A nanobody against a gammaproteobacterial FAD binding domain-containing protein

The surface covered by this nanobody was a patch of loops and adjoining helices on an FAD binding domain-containing protein from Gammaproteobacteria. A loop tyrosine and the helical proline after it lay near the middle. To one side were small residues, including glycines that leave the backbone accessible, and to the other a helix presenting phenylalanine, leucine and glutamine.

Target sequence: RLLAGGTDLALEVTQFHRELPVMIYVGHIESMKRVEVTAEHIEIGAATSLSDCYAALAEEYPDFGELLHRFASLQIRNQGTLGGNIGNASPIGDAPPLLIALGAQIVLRKGNETRNLPIEDYFLDYKVTARQEAEFIEKILVPRAQHNQAFRAYKVSKRLDDDISAVCAAFNLRIEDGVVQDARIAFGGMAAIPKRAAACEAALLGSAWYPAVIERACAALAEDFTPLSDFRASKEYRLLIAQNLLRKFFLELQAPEVETRVTAYV

Starting nanobody: EVQLLESGGGEVQPGGSLRLSCAASGFTLSNYDDHWYRQAPGKQREWVSTILSDGDIYYAESVKGRFTISRDNAKNTLYLQMSSLRAEDTAVYYCARFDKVTKKMDVWGQGTLVTVKP

Predicted complex (target, then binder):
């Protein structure tokens, strides 16, 4: 047992396992509920509620706001946290595919030491993560939107009961002078973990932006994913959904009536 | 030296027609994928139409049915025939060549202005 100097916060959390120092833990609780916007990142404490997290991200990336409206009840959104959603691969949130597509990093803390990890490297297999013993997610670092960035997210779910997605897609491209300079595309519901579509990305990178390229990228999705057939959807149907979401993304970028969407207003 | 030079822009009434030309020098147009782009005031540059080296043709949804891209190999010239013009077609129009080896739009024209006036 260790008492941290300078405070009377010598609380012992024996009911929650003794792998976290109590005094250091109490000092981090308030910082873990904060959202801070810097020049390079939107920094979100892992204890921030899903509602507050999505609201803050929606200012920079509007599709987070649209996904929030399609999620489960307000009670679930207000009780869940971003860190819990990432840590548990929770079915109530589709945040991981969006964060992977944005190139987000997580900050893992173990005592007084931290390490940064790209969020896509956190998910190793079904229910298996890169978390080490006594580590916890302290915060998430979301890159700021760049000029010429096109980011969209889509959710396809059954409307019978819950808002559980059959497929969640996030597309993040940077197109300069008519050529795809960067491509980060991630899906949930297409593999055991939220995952980048590397073959699809490779088909787009360095290509001019026109319909035949999209059809080649759609074909490449079959190389990236072999989704399981289950009671919700066949593997063929899930793949068709993913391909049609990419086609939808292309069509929406051709309608430039919202091209000032990410422009700062006074 | 490798150049693209657009011409044929001007003022036109709604519903009118214009034909833009893009003359290539220093290279053979038909060996490349050739594109038309446009940029309206205060907006980002927007893809309009493409003709591939193999002759396949594509259009943006906003211009499909109204614009026709073509290439005259004997004149080494790319064309954009525009009809049923609308106010939202007002823009500077650019032609560009895509080089499959370098994966860049490595040659752009200077642009030609099209104004659709009420």
């Amino acid at each position: 047992r260790l008492l941290a100097g300078g405070t009377d916060l010598a609380l012992e959390v024996t009911q929650f396992h003794r792998e976290l120092p109590v005094m250091i833990y109490v000092g981090h609780i308030e910082s873990m509920k904060r959202v801070e916007v810097t020049a390079e990142h939107i920094e979100i404490g892992a204890a921030t509620s899903l509602s507050d997290c999505y609201a803050a991200l929606a200012e920079e990336y509007p599709d987070f706001g649209e996904l929030l409206h399609r999620f489960a009840s307000l009670q679930i959104r207000n009780q869940g946290t971003l860190g819990g959603n990432i840590g548990n691969a929770s079915p109530i949130g589709d945040a991981p595919p969006l964060l992977i597509a944005l190139g987000a990093q997580i900050v893992l803390r173990k005592g007084n030491e931290t390490r940064n990890l790209p969020i896509e490297d956190y998910f190793l297999d079904y229910k298996v993560t890169a978390r080490q013993e006594a580590e916890f997610i302290e915060k998430i670092l979301v890159p700021r939107a760049q000029h010429n960035q096109a980011f969209r997210a889509y959710k396809v779910s059954k409307r019978l009961d819950d808002d559980i997605s059959a497929v969640c897609a996030a597309f993040n491209l940077r197109i300069e002078d008519g050529v795809v300079q960067d491509a980060r595309i991630a899906f949930g519901g297409m593999a055991a973990i939220p995952k980048r579509a590397a073959a699809c990305e490779a088909a787009l990178l360095g290509s001019a932006w026109y319909p035949a390229v999209i059809e080649r990228a759609c074909a490449a999705l079959a190389e990236d994913f072999t989704p399981l057939s289950d009671f919700r959807a066949s593997k063929e149907y899930r793949l068709l959904i993913a391909q049609n979401l990419l086609r939808k993304f292309f069509l929406e970028l051709q309608a430039p009536e919202v091209e000032t969407r990410v422009t700062a207003y006074v | 030296e490798v150049q693209l030079l657009e011409s044929g822009g001007g003022e036109v009434q709604p519903g009118g027609s214009l034909r833009l030309s893009c003359a290539a020098s220093g290279f053979t147009l038909s060996n490349y994928d050739d594109h038309w782009y446009r940029q309206a005031p205060g907006k980002q540059r927007e893809w309009v139409s493409t003709i591939l080296s193999d002759g396949d043709i594509y259009y943006a949804e906003s211009v499909k049915g109204r614009f026709t891209i073509s290439r005259d190999n004997a004149k080494n010239t790319l064309y954009l025939q525009m009809s049923s013009l609308r106010a939202e077609d007002t823009a500077v129009y650019y032609c560009a060549r895509f080089d499959k080896v370098t994966k860049k739009m490595d040659v752009w024209g200077q642009g030609t202005l099209v104004t659709v006036k009420p």

All structures and binding outcomes here were predicted by computer, and none was measured. Numbering runs sequentially along each chain and follows no antibody scheme.

In the starting model, the binder's W47, L52 and Y58 gathered around target Y210. Framework W47 also reached target P211, F250 and Q254, while Y58 of CDR2 covered target P211 and A212. From CDR3, F98 lay against target V179, S207 and A208, K103 against G206, and M105 against G178. The binder's framework residues Y37, E61 and W108 met target G178, L251 and D177, respectively. Each step was made on, and compared with, the best design so far, called the baseline.

Step 1, F98M in CDR3, gave a far poorer predicted binder. The phenylalanine had rested on target V179, S207 and A208, and with methionine the nanobody could no longer be placed reliably. Methionine is hydrophobic but flexible, so this shallow surface may need a flat, rigid ring.

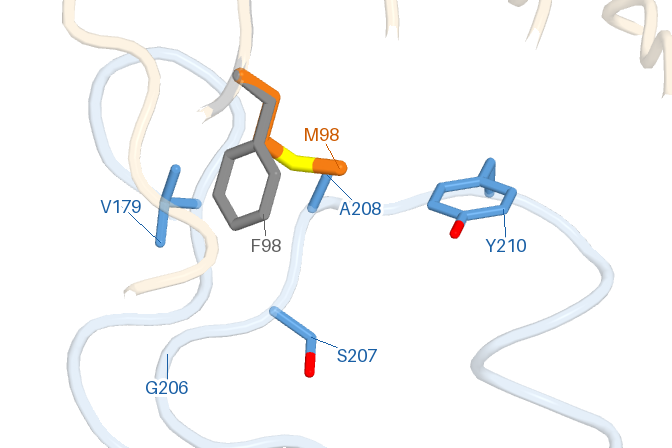
F98M is overlaid on the baseline pose beside target V179, S207 and A208, with the old side chain gray, the new one orange and target residues blue. Only one of the repeated predictions is pictured each time, with dashes for its possible hydrogen bonds; a bond that most other predictions lack is treated as absent in the text.

Step 2 combined D33R/Y58H/Y59A across CDR1 and CDR2, and predicted affinity decreased sharply. Of these binder residues only Y58 had held steady contact, with target Y210, P211 and A212, and the variant had no dependable binding mode. A smaller, more polar histidine might cover that patch less well, but any of the mutations could have been responsible.

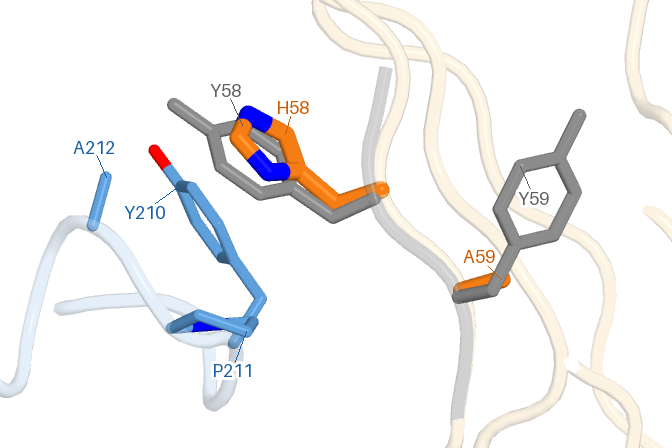
Y58H and Y59A are superimposed on the baseline pose near target Y210, P211 and A212.

With Y59Q alone in step 3, the modelled interface deteriorated severely. This CDR2 tyrosine had made no consistent contact, yet its replacement left the docking uncertain. The contacts do not explain the result, though the ring may support the binder's own structure next to Y58.

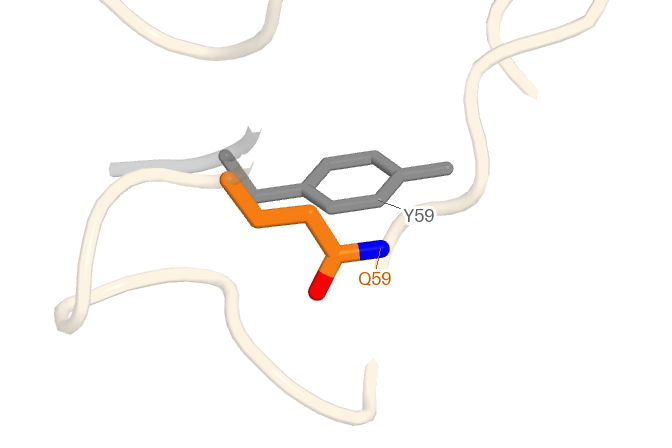
Y59Q is shown with no target residue near enough to draw.

Step 4 introduced K103T in CDR3 and produced a much poorer predicted binder. The lysine had leaned on target G206, whereas the threonine variant found no convincing position. Lysine's long aliphatic stem can lie along exposed backbone, which a short, branched side chain probably cannot reach.

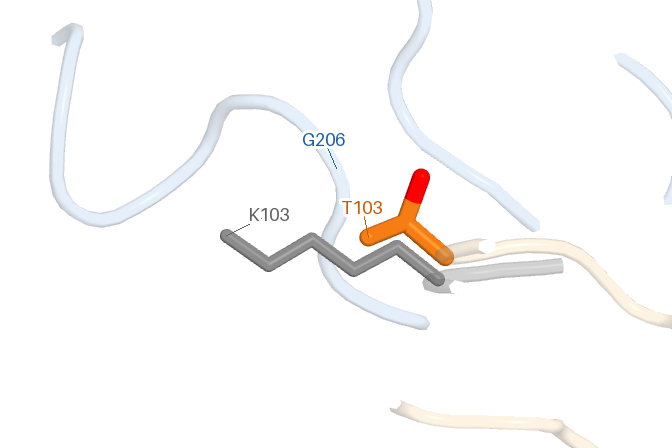
K103T is placed on the baseline pose next to target G206.

I57T/M105L, in step 5, greatly decreased predicted affinity. Binder I57 in CDR2 had no stable contact, M105 in CDR3 had rested on target G178, and no trustworthy complex emerged after the change. Branched leucine may fit against the glycine less easily than methionine, although the pair did not isolate that effect.

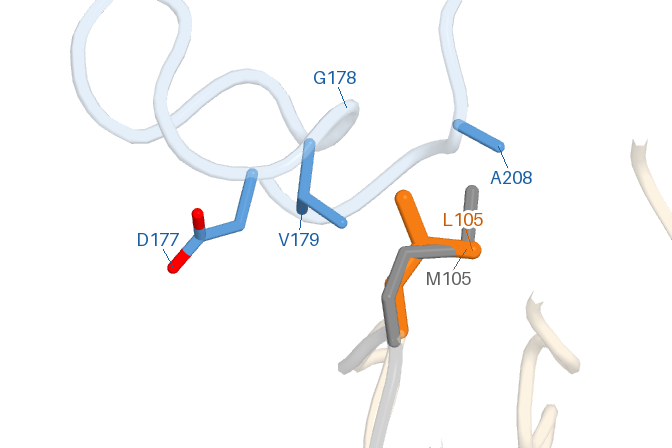
M105L is overlaid on the baseline pose among target D177, G178, V179 and A208.

Step 6 made Y58F, and the modelled interface deteriorated drastically. The ring that had covered target Y210, P211 and A212 remained, but removing its hydroxyl was enough to leave the binder without a reliable placement. No hydrogen bond to the target had been assigned to that group, so the reason for its importance was unclear.

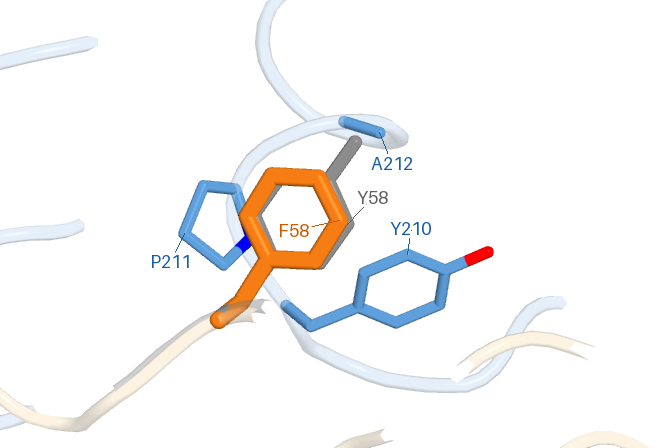
Y58F is set on the baseline pose against target Y210, P211 and A212.

In step 7, H35L in CDR1 yielded a far poorer predicted binder. The histidine had only grazed target A208 and Y210, but the leucine variant did not dock convincingly. Such light contact hardly accounts for the loss, and the flat, polar ring may also help organize neighbouring binder side chains.

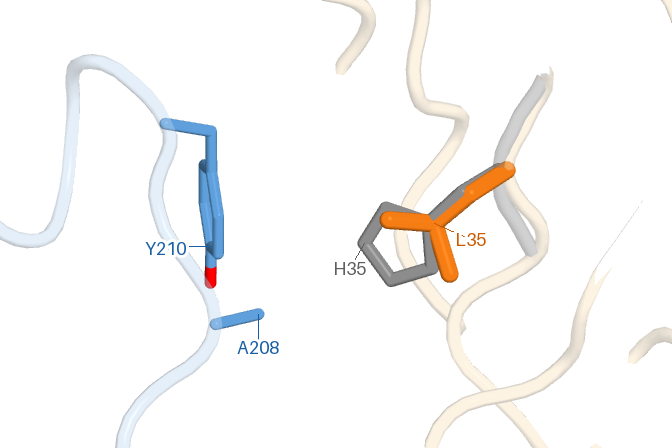
H35L is superimposed on the baseline pose beside target A208 and Y210.

Step 8 brought T50S/L52I/T102L, and predicted affinity increased. In CDR2, position 50 brushed target Y210 both before and after, and isoleucine at 52 sat against that tyrosine as leucine had. Position 102 in CDR3 had no lasting contact in either form. The contacts therefore revealed neither a cause nor which mutation helped. All three were carried into the new baseline.

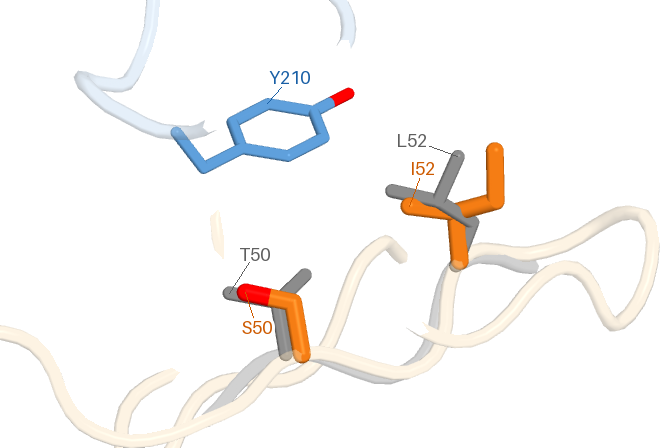
L52I and T50S are shown with target Y210.

D33L/H35R/K104Q followed in step 9 and made a much poorer predicted binder. The original contacts had all been faint: binder D33 with target Y210, H35 with A208 and Y210, and K104 with V179. The variant's position could not be established. A long, charged arginine at 35 was a plausible cause, given step 7, but it was not tested alone.

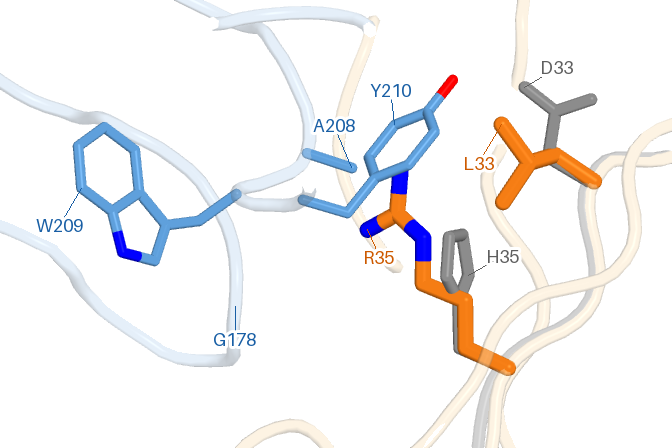
H35R and D33L are overlaid on the baseline pose near target G178, A208, W209 and Y210.

Step 10, S50R, caused a steep decrease in predicted affinity. Serine had just reached target Y210, and arginine left no credible docking arrangement. Position 50 sits among the binder residues surrounding that tyrosine, where there was probably too little room for a large charged group.

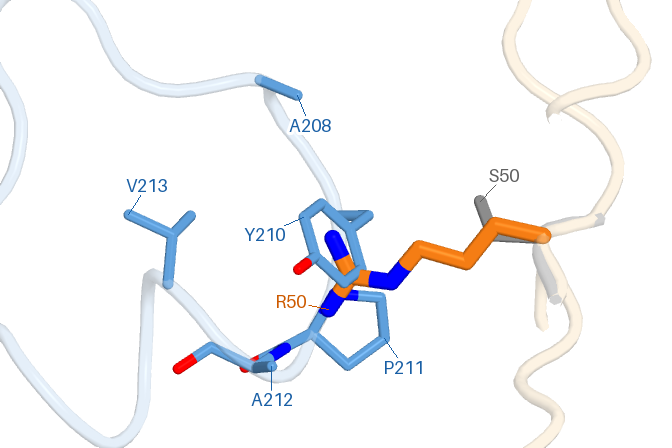
S50R is placed on the baseline pose with target A208, Y210, P211, A212 and V213.

Step 11 made S50T, restoring the starting residue, and the modelled interface improved. Where serine had skimmed target Y210, threonine now packed against it, presumably helped by its extra methyl group. This became the baseline. It differed from the start only by L52I/T102L, which suggested that the gain in step 8 had come from one or both of those mutations.

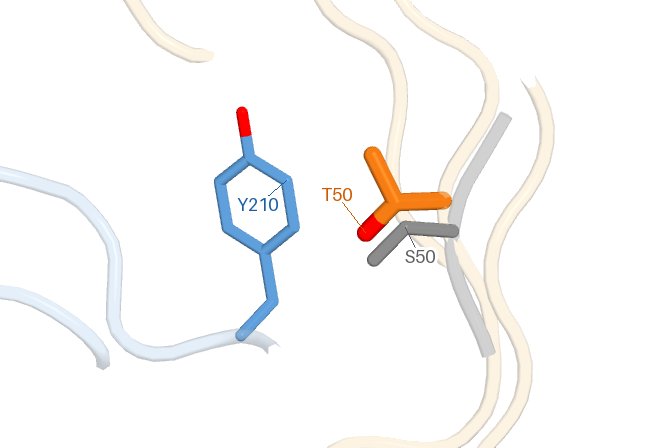
S50T is shown beside target Y210.

With I52H/F98Y in step 12, predicted affinity was essentially unchanged. Histidine at 52 made only glancing contact with target Y210, where isoleucine had fitted closely. Tyrosine at 98 kept the ring's contacts with target V179, S207 and A208 and added a hydrogen bond to the backbone of G206. A gain may have offset a loss, or both mutations may have been neutral. Neither was kept.

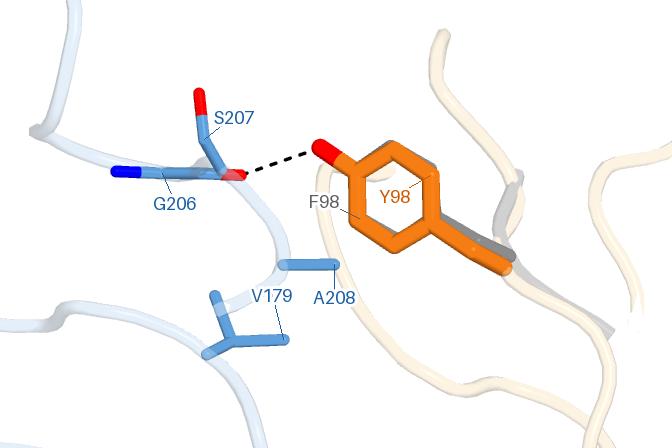
F98Y is shown with target V179, G206, S207 and A208.

Step 13 tested H35I, and the modelled interface deteriorated badly. In this baseline the histidine lay firmly against target Y210, and isoleucine lost that contact. Binder M105 gained packing against target G178 and V179, but this did not compensate. Together with H35L, the result suggested that an aliphatic side chain cannot stand in for the histidine ring.

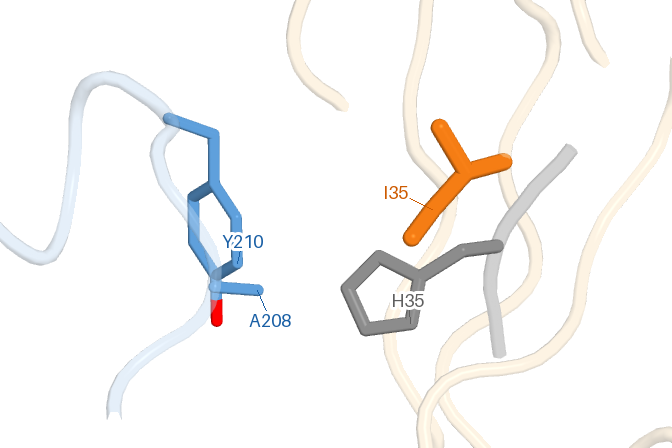
H35I is shown near target A208 and Y210.

Y58H/Y59K/F98L, in step 14, was a far poorer predicted binder. Binder Y58 had covered target Y210, P211 and A212, Y59 had lightly touched P211, and F98 had covered V179, S207 and A208. No reliable complex remained. Each position had already proved sensitive to a single mutation, so the loss could not be assigned to any one of them.

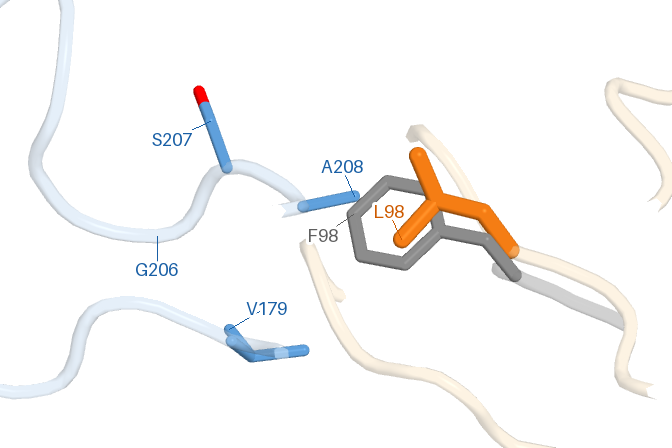
F98L is shown beside target V179, G206, S207 and A208.

Step 15 paired D34M in CDR1 with I57T in CDR2, and D34M/I57T was a better predicted binder. Neither position made steady contact with the target before or after, so any effect was probably indirect. Position 34 usually points into a nanobody's core, where methionine should be more comfortable than a charged aspartate, but the mutations were not separated. Both entered the baseline. The tolerance of I57T here also cast more suspicion on M105L in step 5.

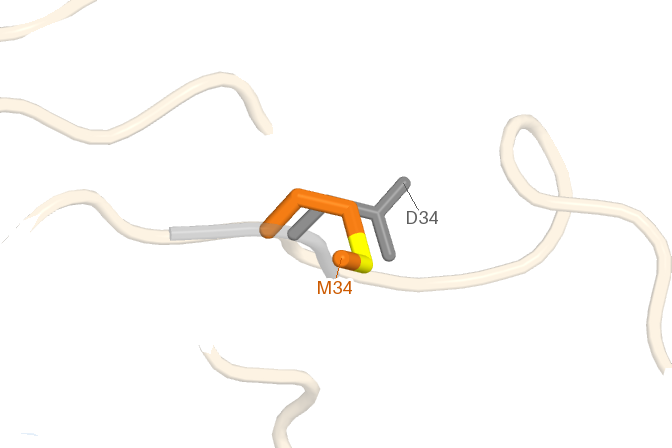
D34M is shown with no target residue within drawing distance.

In step 16, Y59N/F98N/K103Q decreased predicted affinity heavily. Binder Y59 had no persistent contact, but F98 had lain on target V179, S207 and A208, and K103 on G206. The variant could not be positioned with any certainty. Losing aromatic rings and shortening the lysine echoed earlier losses, although the individual contributions were unresolved.

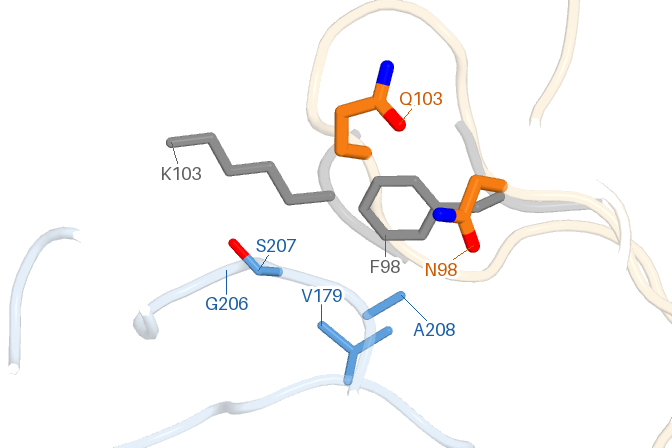
F98N and K103Q are overlaid on the baseline pose by target V179, G206, S207 and A208.

Step 17, Y58F/D106I, gave a much poorer predicted binder. Y58 had still covered target Y210, P211 and A212, while D106 in CDR3 had no regular partner on the target, and the variant lacked a well-defined binding mode. Y58F alone had been very costly in step 6 and may have sufficed here, leaving the effect of D106I unknown.

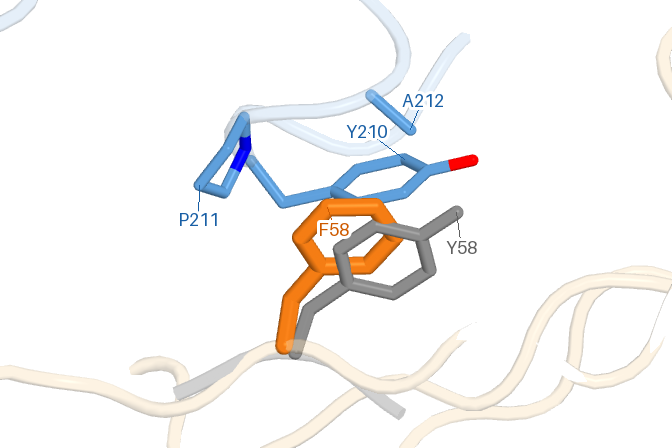
Y58F is shown against target Y210, P211 and A212.

The best design overall came from step 15. It carried D34M/L52I/I57T/T102L and was a far better predicted binder than the start, with an interface modelled at moderate confidence.

Final nanobody: EVQLLESGGGEVQPGGSLRLSCAASGFTLSNYDMHWYRQAPGKQREWVSTIISDGDTYYAESVKGRFTISRDNAKNTLYLQMSSLRAEDTAVYYCARFDKVLKKMDVWGQGTLVTVKP

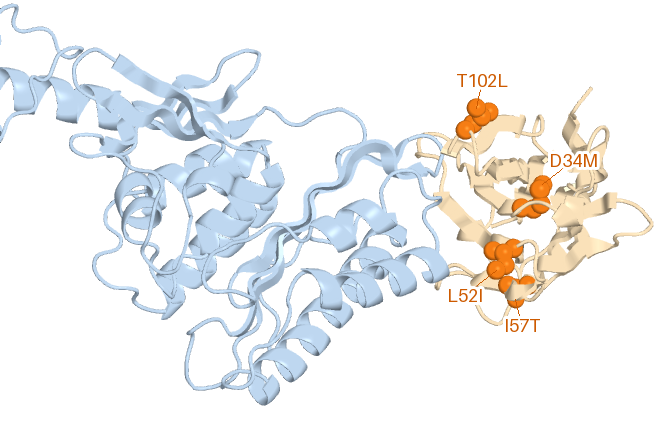
The whole final complex is shown with the target pale blue, the binder pale orange and the side chains that differ from the start as orange spheres.

The predictions favored a binder that surrounds target Y210 with closely fitted side chains: histidine at 35, tryptophan at 47, threonine at 50, an aliphatic residue such as isoleucine at 52, and tyrosine, hydroxyl included, at 58. Over the neighbouring small residues they favored an aromatic ring at binder position 98, with tyrosine a possible alternative to phenylalanine, and a long lysine at 103 against target G206. The framework completed the final interface, with Y37 on target G178, E61 on L251, W108 on D177 and a salt bridge from K43 to target E257. Like W47, these binder residues were never varied, so their requirements remained untested.

The predictions argued against aliphatic replacements for binder H35, arginine at 50, a non-aromatic residue at 98, and giving up either tyrosine at 58 or 59, even though Y59 made little contact. They favored keeping the rings at and beside the interface intact, with changes confined to conservative ones near target Y210 and to selected positions outside the contact surface.